# An antibody Fv against ribosomal protein S19E

The target was a Rhodanobacteraceae sequence annotated as ribosomal protein S19E (S16A), possibly a single domain of it. The binding site spanned helical surfaces and the strand and loop residues between them.

Target: MSNLKQYLQYVRNTNGGATKDHFIDDYDPIGETLWKQLKYHLYVSEDTNGRIYLTDAGNSELDMEDV

Starting Fv: VH: EVQLQQSGADLVKPGASVKLSCTASGFTFTSYLMHWVKQRPEQGLEWIGRIWTDDGDTKYDPKFQGKATITTDTSSNTAYLQLSSLTSEDTAVYYCASLVQINNDLKNYWGQGTSVTVSS VL: DIQMTQSPASLSASVGETVTITCRASGNIRRHLAWYQQKQGKSPQLLVYSANFLLDGVPSRFSGSGSGTQYSLKINSLQPEDFGSYYCQHYGVEAETFGGGTKLEIK

Here is the predicted structure of the unmutated complex.
């Protein structure tokens, strides 16, 4: 994952307006790999409707190193 | 209620194989990570490997390459750990564990552990 | 392959004391570090993820810190229920690895 903050910013900007499938499609053909890496590092979550959010760790990672 | 239920204790002979199971219930997501962890008597935790339950993608600690095989059966929501060519060093409690995000909440689940005893 | 060096291996302390357990990684693990507690005869339980975030229900007397290769778990004002074993674990690099553990005993 060469640009972690870009993917975290996507999730924050959508703020529950996107689903996992939207994320995966928007980053085709590597979207599923990216999503799994975000989940593996505990940066993202889904609600029961499949909407995506940053975890506390994801928000901290995005804010910690201003660009 | 979310629960990881592991198979019962096994007493096995050196050189044999054993297949341990871990059945998840109460999970509302179809894709999550299942981890396997070894703990020898009075010793620390060793990570064996993990599997993504949706596509079966695995990763292993190099020490367990060739020893451990992790698989899943999505129809029964069960993960398996197969241990081959058993020796006394494989005598341990084996845990399955998962860390899942539910409604922006992080939840950690561990099975109760399965004791494997390799007796000569 | 990342190796985790956890210290001390054992620690005796009294109720009310503050203790610190440390983990050093052989390479940068980018705060992908968890802390687990295991009480005698029980399964491990996660306390801290991503170096410093407490899981829900974990008492605030626990705190995690660190970055890069050096990480710590601090337990303020020890309670009787805090005695047991503690493990760090890195995640998000090729293989995950636990530290060797710290046995925290009442004294």
């Amino acid at each position: 994952m060469s640009n972690l903050k870009q993917y975290l910013q996507y999730v924050r900007n959508t703020n529950g307006g996107a689903t996992k499938d939207h994320f995966i499609d928007d980053y085709d053909p590597i979207g599923e790999t990216l999503w799994k890496q975000l989940k593996y590092h505990l940066y993202v979550s889904e609600d029961t409707n499949g909407r995506i959010y940053l975890t506390d760790a994801g928000n901290s990672e995005l804010d910690m190193e201003d660009v | 209620e979310v629960q990881l239920q592991q198979s019962g204790a096994d007493l096995v002979k050196p050189g044999a194989s054993v297949k341990l199971s871990c059945t998840a219930s109460g999970f509302t997501f179809t894709s999550y990570l299942m981890h396997w962890v070894k703990q020898r008597p009075e010793q620390g935790l060793e990570w064996i490997g993990r599997i993504w339950t949706d596509d079966g993608d695995t990763k292993y600690d190099p020490k367990f390459q060739g020893k451990a095989t992790i698989t899943t059966d999505t129809s029964s929501n069960t993960a398996y750990l197969q241990l081959s060519s058993l020796t006394s060093e494989d005598t341990a409690v084996y845990y399955c564990a998962s860390l899942v995000q539910i409604n922006n909440d992080l939840k950690n689940y561990w099975g109760q552990g399965t004791s494997v005893t390799v007796s000569s | 392959d990342i190796q985790m060096t956890q210290s001390p291996a054992s620690l005796s302390a009294s109720v009310g004391e503050t203790v610190t357990i440390t983990c050093r990684a052989s390479g940068n693990i980018r705060r992908h570090l968890a802390w687990y507690q295991q009480k005698q005869g029980k399964s491990p339980q996660l306390l801290v993820y991503s170096a410093n975030f407490l899981l829900d229900g974990v008492p605030s007397r626990f705190s995690g810190s660190g970055s890069g290769t050096q990480y710590s778990l601090k337990i303020n004002s020890l309670q009787p229920e805090d005695f047991g074993s503690y493990y760090c674990q890195h995640y998000g690099v090729e293989a995950e690895t636990f530290g060797g553990g710290t046995k925290l005993e009442i004294k």

All structures and outcomes here were computed predictions, not measurements. Binder residues carry H: (heavy) or L: (light), and target residues have no prefix. Numbering is sequential along each chain.

## Light-chain loops and the Y40–H41 patch

Round 1 tried L:R31I/L:F53M. The arginine had rested against M64, and the phenylalanine against D56, A57 and S60. With these swaps applied, predicted binding went down, and both were dropped. L:I31 found no steady partner and L:M53 lost S60, so thinner coverage of this edge may have been the cost.

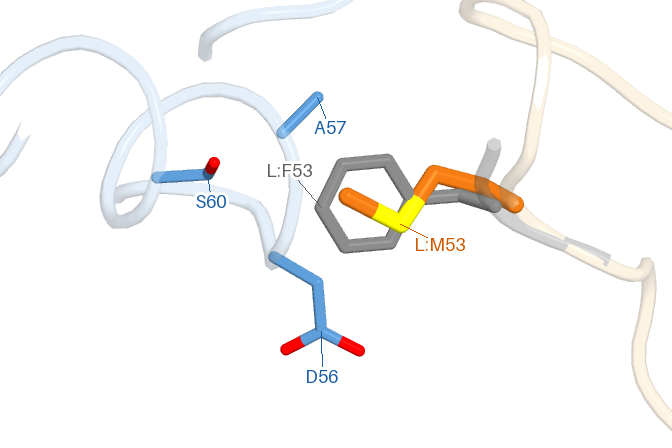
L:F53M beside D56, A57 and S60, with the old side chain gray, the new one orange and target residues blue. Throughout, dashed lines are the polar contacts of just the one model drawn; the text follows the consensus of the predictions, so the two can differ.

Round 2 tried H:L33I/L:H32I. The leucine had packed on Y40, while the histidine lay against H41 and hydrogen-bonded to Y43. Predicted binding went up, giving a new running best. The isoleucines kept Y40 and H41 respectively, and H:R50 and L:V93 joined in around Y40. Closer packing there may have outweighed the lost Y43 hydrogen bond and H:D54–K36 salt bridge.

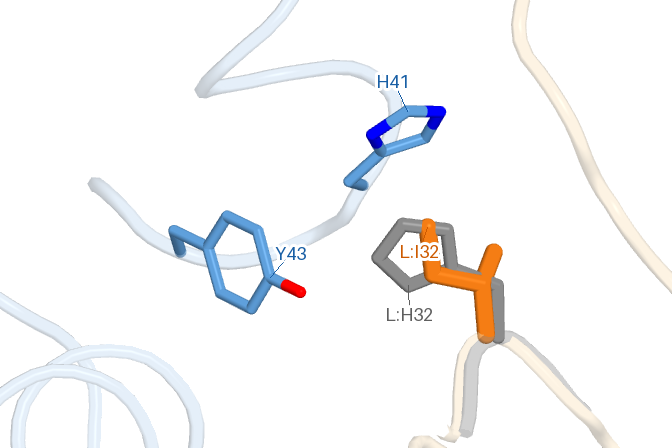
L:H32I with target H41 and Y43.

Round 3 tried H:I33Y/H:D55L. The isoleucine had touched Y40, and the aspartate had formed a salt bridge with K36 near the like-charged E32. For modelled binding, the pair was detrimental and was discarded. H:Y33 still met Y40, but H:L55 made no lasting contact and H:W52 lost K39. Relief from E32 perhaps did not repay the missing salt bridge.

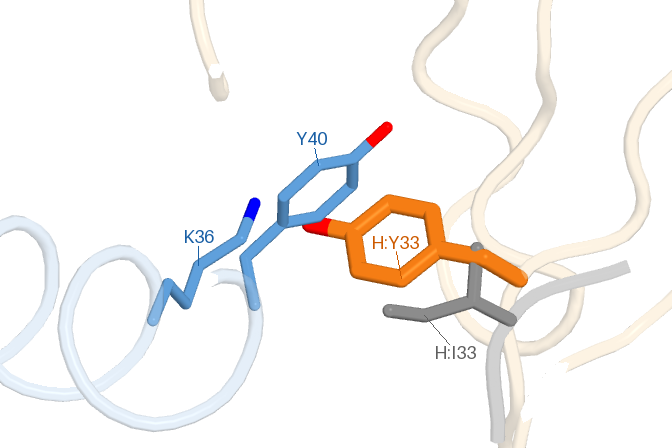
H:I33Y with target K36 and Y40.

Round 4 assessed L:V93I, where valine had contacted Q37, Y40 and H41, with a backbone hydrogen bond to H41. The variant was predicted to outperform the running best and replaced it. Isoleucine kept all of this and reached K36, which also gained a salt bridge from H:D57. The extra carbon probably filled space along the helix.

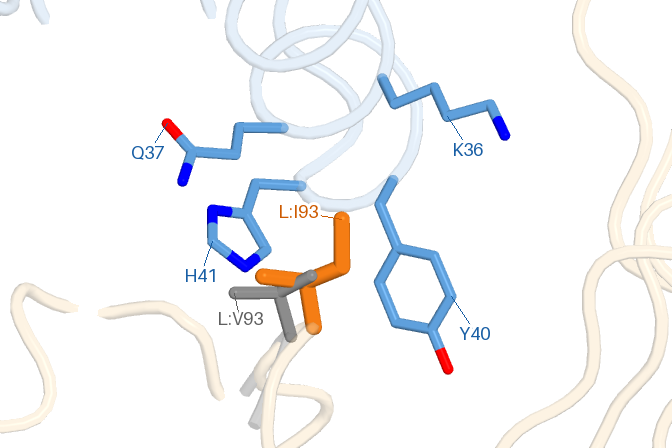
L:V93I with target K36, Q37, Y40 and H41.

Round 5 tried L:I32V/L:G92E. The isoleucine had packed on H41, and the glycine had only grazed Y40 and H41. The swaps reduced predicted affinity and were not kept. L:V32 still touched H41 and L:E92 hydrogen-bonded to it, but L:I93 lost both its packing and its backbone bond there, apparently a poor exchange.

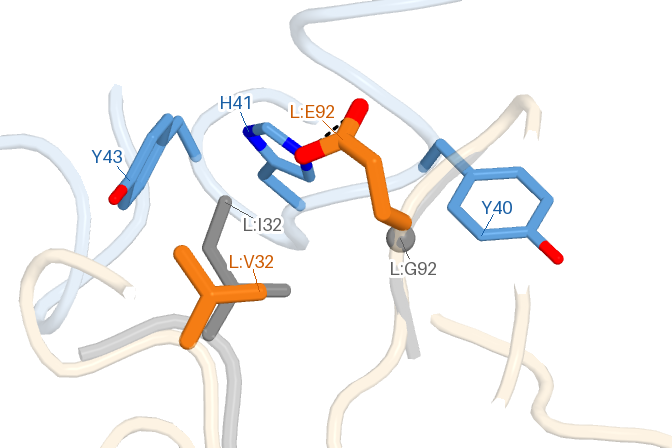
L:I32V and L:G92E with target Y40, H41 and Y43.

Round 6 tried H:I33L alone, restoring the original residue against Y40. With leucine back, computed binding fell, so isoleucine stayed. Leucine also packed on Y40, while a K36 salt bridge moved from H:D57 to H:D54, close to E32. Isoleucine's β-branched shape may have seated the neighboring loop more favorably.

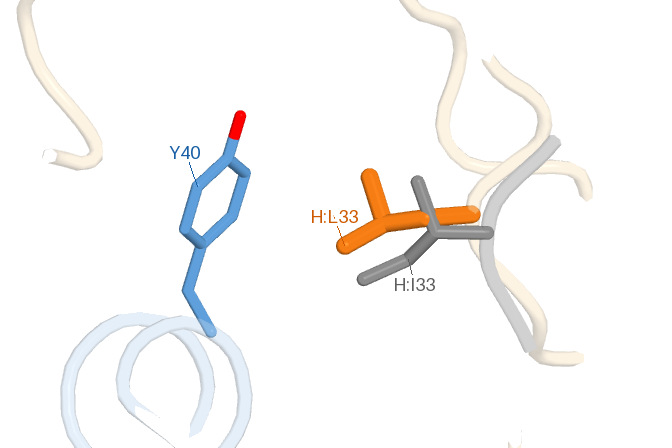
H:I33L with target Y40.

Round 7 tried H:I102S/L:I32H, replacing isoleucines that had touched D47 and H41 respectively. Predicted binding dropped sharply, and neither swap was kept. The serine only brushed S45 and E46. The histidine hydrogen-bonded to H41 and Y43, but L:I93 lost its backbone bond to H41, and H:D54 again took over from H:D57 at K36. Lost packing or these rearrangements could have been responsible.

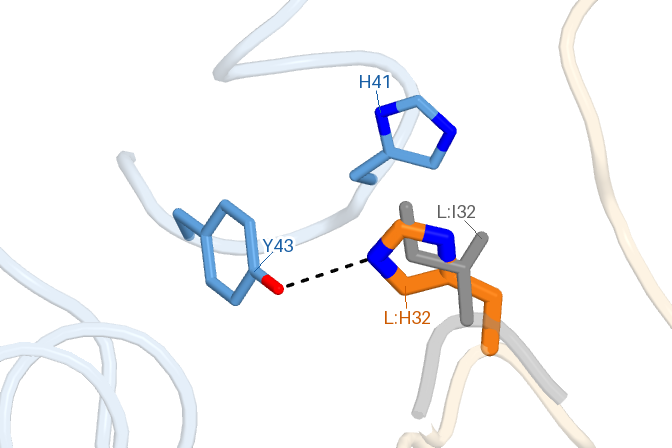
L:I32H with target H41 and Y43.

Round 8 tried L:R30N/L:I32H. The arginine had lightly touched Y43 and E61, and the isoleucine had lain against H41. For predicted binding, this pair was strongly detrimental and was set aside. L:N30 skimmed Y43, and the histidine's bonds and the rearrangements of round 7 recurred. That made histidine the likely common cause, though it was never tested alone.

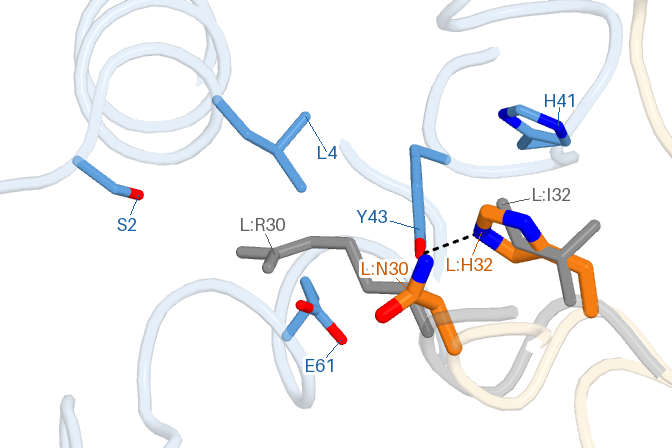
L:I32H and L:R30N with target S2, L4, H41, Y43 and E61.

## The heavy-chain face at K36 and Y40

Round 9 assessed H:H35Y/H:R50I/H:W52R. All three original residues had packed on Y40, and the tryptophan also on K36 and K39. The variant was predicted to fall far short of the running best, which stood. H:I50 held Y40, but H:Y35 and H:I33 lost it, and H:R52 put positive charge near K36. A dismantled cradle for Y40 and charge repulsion probably both contributed.

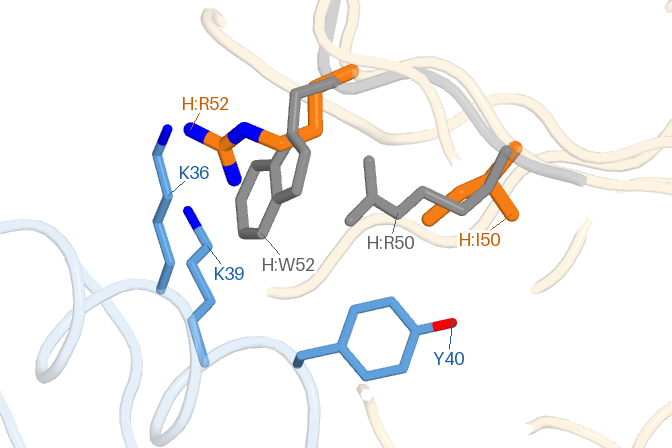
H:W52R and H:R50I with target K36, K39 and Y40.

## Around L42, A57 and E61

Round 10 tried H:Q101F/L:F53H. The glutamine had touched T55, and the phenylalanine D56, A57 and S60. The swaps enhanced predicted affinity and entered the running best. H:F101 spread across L42, S45 and T55, while L:H53 kept D56 and A57 and hydrogen-bonded to S60. A nonpolar ring plausibly suited the leucine, and a polar ring the serine, though their contributions were not separated.

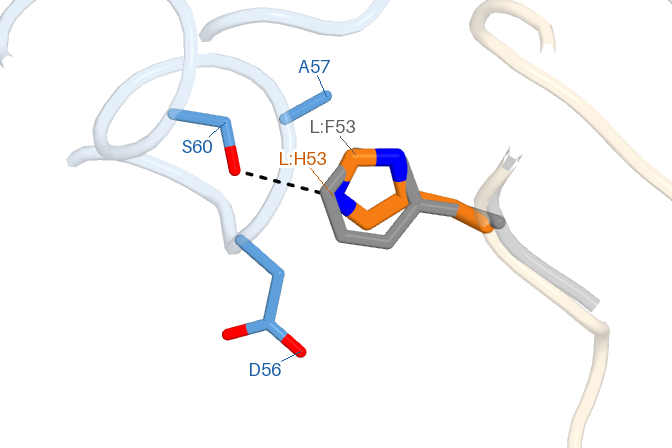
L:F53H with target D56, A57 and S60.

Round 11 tried H:N108D/L:R30Y/L:S50G. The asparagine had had no stable contact, the arginine had by then settled against target L4, and the serine had grazed H41 and A57. With these applied, predicted binding rose, and all three were carried forward. H:D108 stayed clear of the target, L:Y30 brushed Y43 and E61, and L:G50 brushed A57. K36 lost H:D57's salt bridge and L:I93's packing. The contacts did not explain the gain.

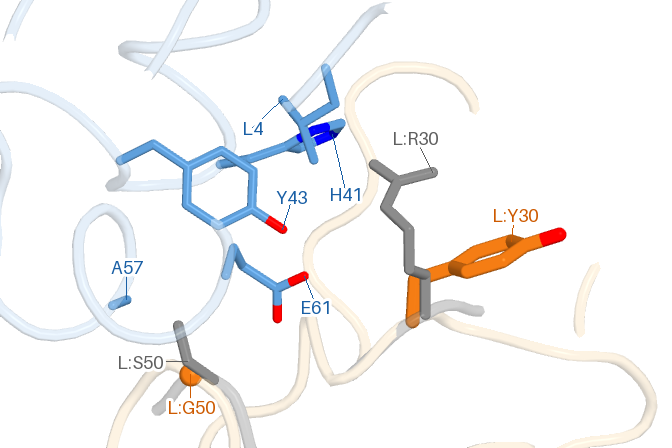
L:R30Y and L:S50G with target L4, H41, Y43, A57 and E61.

## The rim from E32 to K39

Round 12 tried H:S31T/H:D57G. The serine had made a backbone hydrogen bond to K39, and the aspartate had only just reached K36. Predicted binding stayed about level, and the running best was retained. H:T31 merely grazed K39, H:G57 had no steady contact, and H:N104 picked up Y53. These losses were perhaps minor or offset.

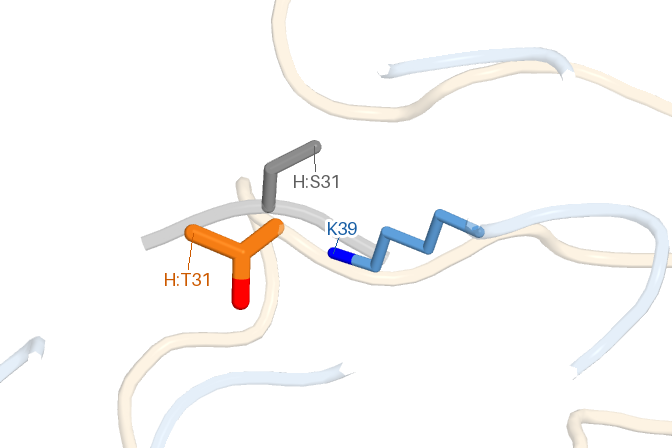
H:S31T with target K39.

Round 13 tried H:D55E, at the aspartate paired with K36 near E32. For computed binding, the swap was roughly neutral and was not adopted. Glutamate kept both the salt bridge and the nearby like charge, suggesting that length mattered little here.

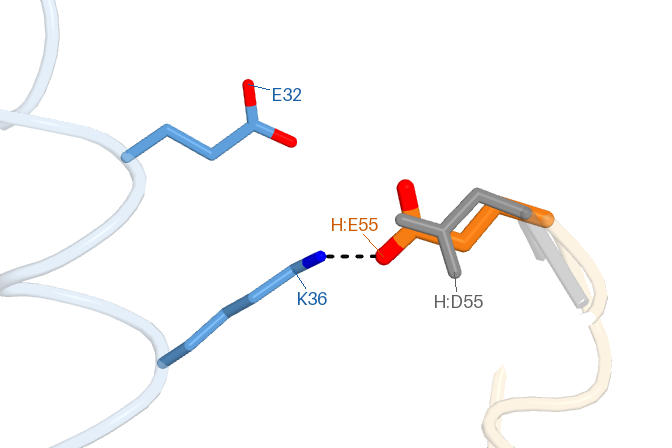
H:D55E with target E32 and K36.

## The L42–D56 surface

Round 14 assessed H:D57N/H:L106E. The aspartate had skimmed K36, and the leucine had packed on L42. The variant was predicted to underperform the running best and was dropped. H:N57 had no lasting partner, H:E106 sat near D56, and H:F101 lost S45. Trading hydrophobic packing for acid–acid repulsion was the likeliest cause.

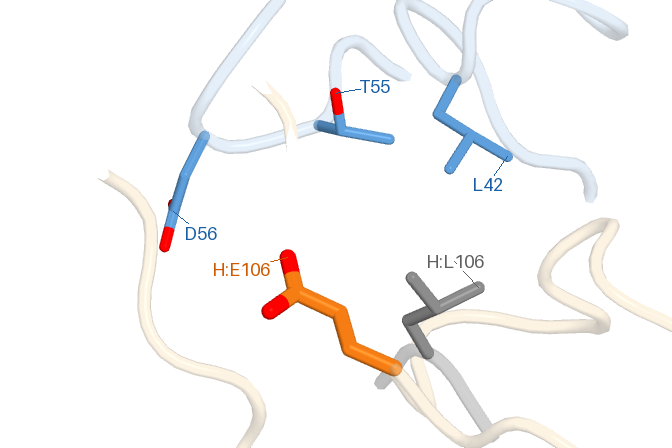
H:L106E with target L42, T55 and D56.

Round 15 tried H:I33R/L:Y49W. The isoleucine had contacted Y40, and the framework tyrosine L42 and A57. The swaps lowered predicted affinity and were not kept. H:R33 packed on Y40 and bonded to its backbone, and L:W49 extended to T55 and D56. However, H:H35 lost Y40 and H:R50 came near the like-charged K36, which may have outweighed the added contacts.

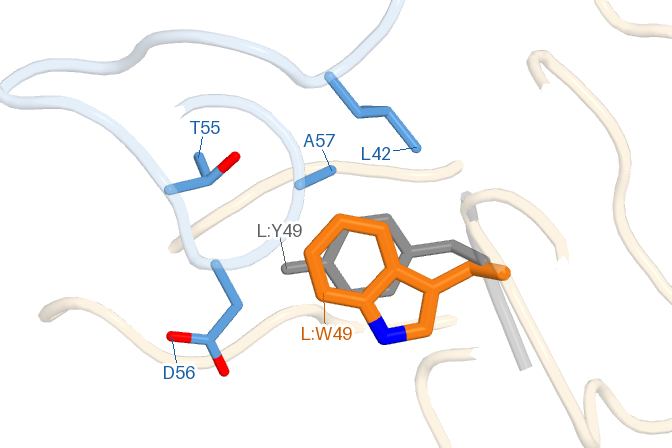
L:Y49W with target L42, T55, D56 and A57.

## The whole interface

The overall best came from round 11 and carried H:L33I/H:Q101F/H:N108D and L:R30Y/L:H32I/L:S50G/L:F53H/L:V93I. It was predicted to bind far better than the start, with a confidently modelled interface.

Final Fv: VH: EVQLQQSGADLVKPGASVKLSCTASGFTFTSYIMHWVKQRPEQGLEWIGRIWTDDGDTKYDPKFQGKATITTDTSSNTAYLQLSSLTSEDTAVYYCASLVFINNDLKDYWGQGTSVTVSS VL: DIQMTQSPASLSASVGETVTITCRASGNIYRILAWYQQKQGKSPQLLVYGANHLLDGVPSRFSGSGSGTQYSLKINSLQPEDFGSYYCQHYGIEAETFGGGTKLEIK

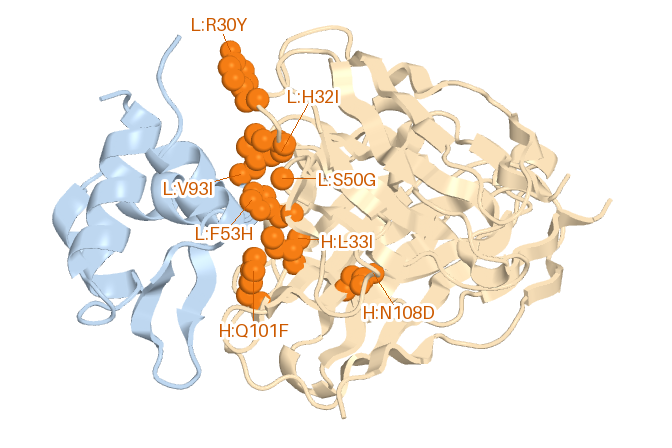
The final complex, with the target pale blue, the binder pale orange and side chains changed from the start as orange spheres.

The predictions favored close packing around Y40, H41 and L42. Y40 was enclosed by H:I33, H:H35, H:R50, H:W52 and hydrogen-bonding L:E96, while L:I32, L:Y91 and L:I93 covered H41. Single swaps supported isoleucine at H:33 and L:93. L42 took hydrophobic or aromatic partners: H:F101, H:L106, L:Y49 and L:Y91.

At the edges, the models favored complementary polar groups: either acid at H:55 for K36, L:R31 for E61, and L:H53 for S60. On evidence from combined swaps, they disfavored histidine at L:32, bulky residues at H:33, positive charge beside K36 and negative charge beside D56. Added hydrogen bonds brought no predicted gain in variants that also loosened the hold on Y40 or H41.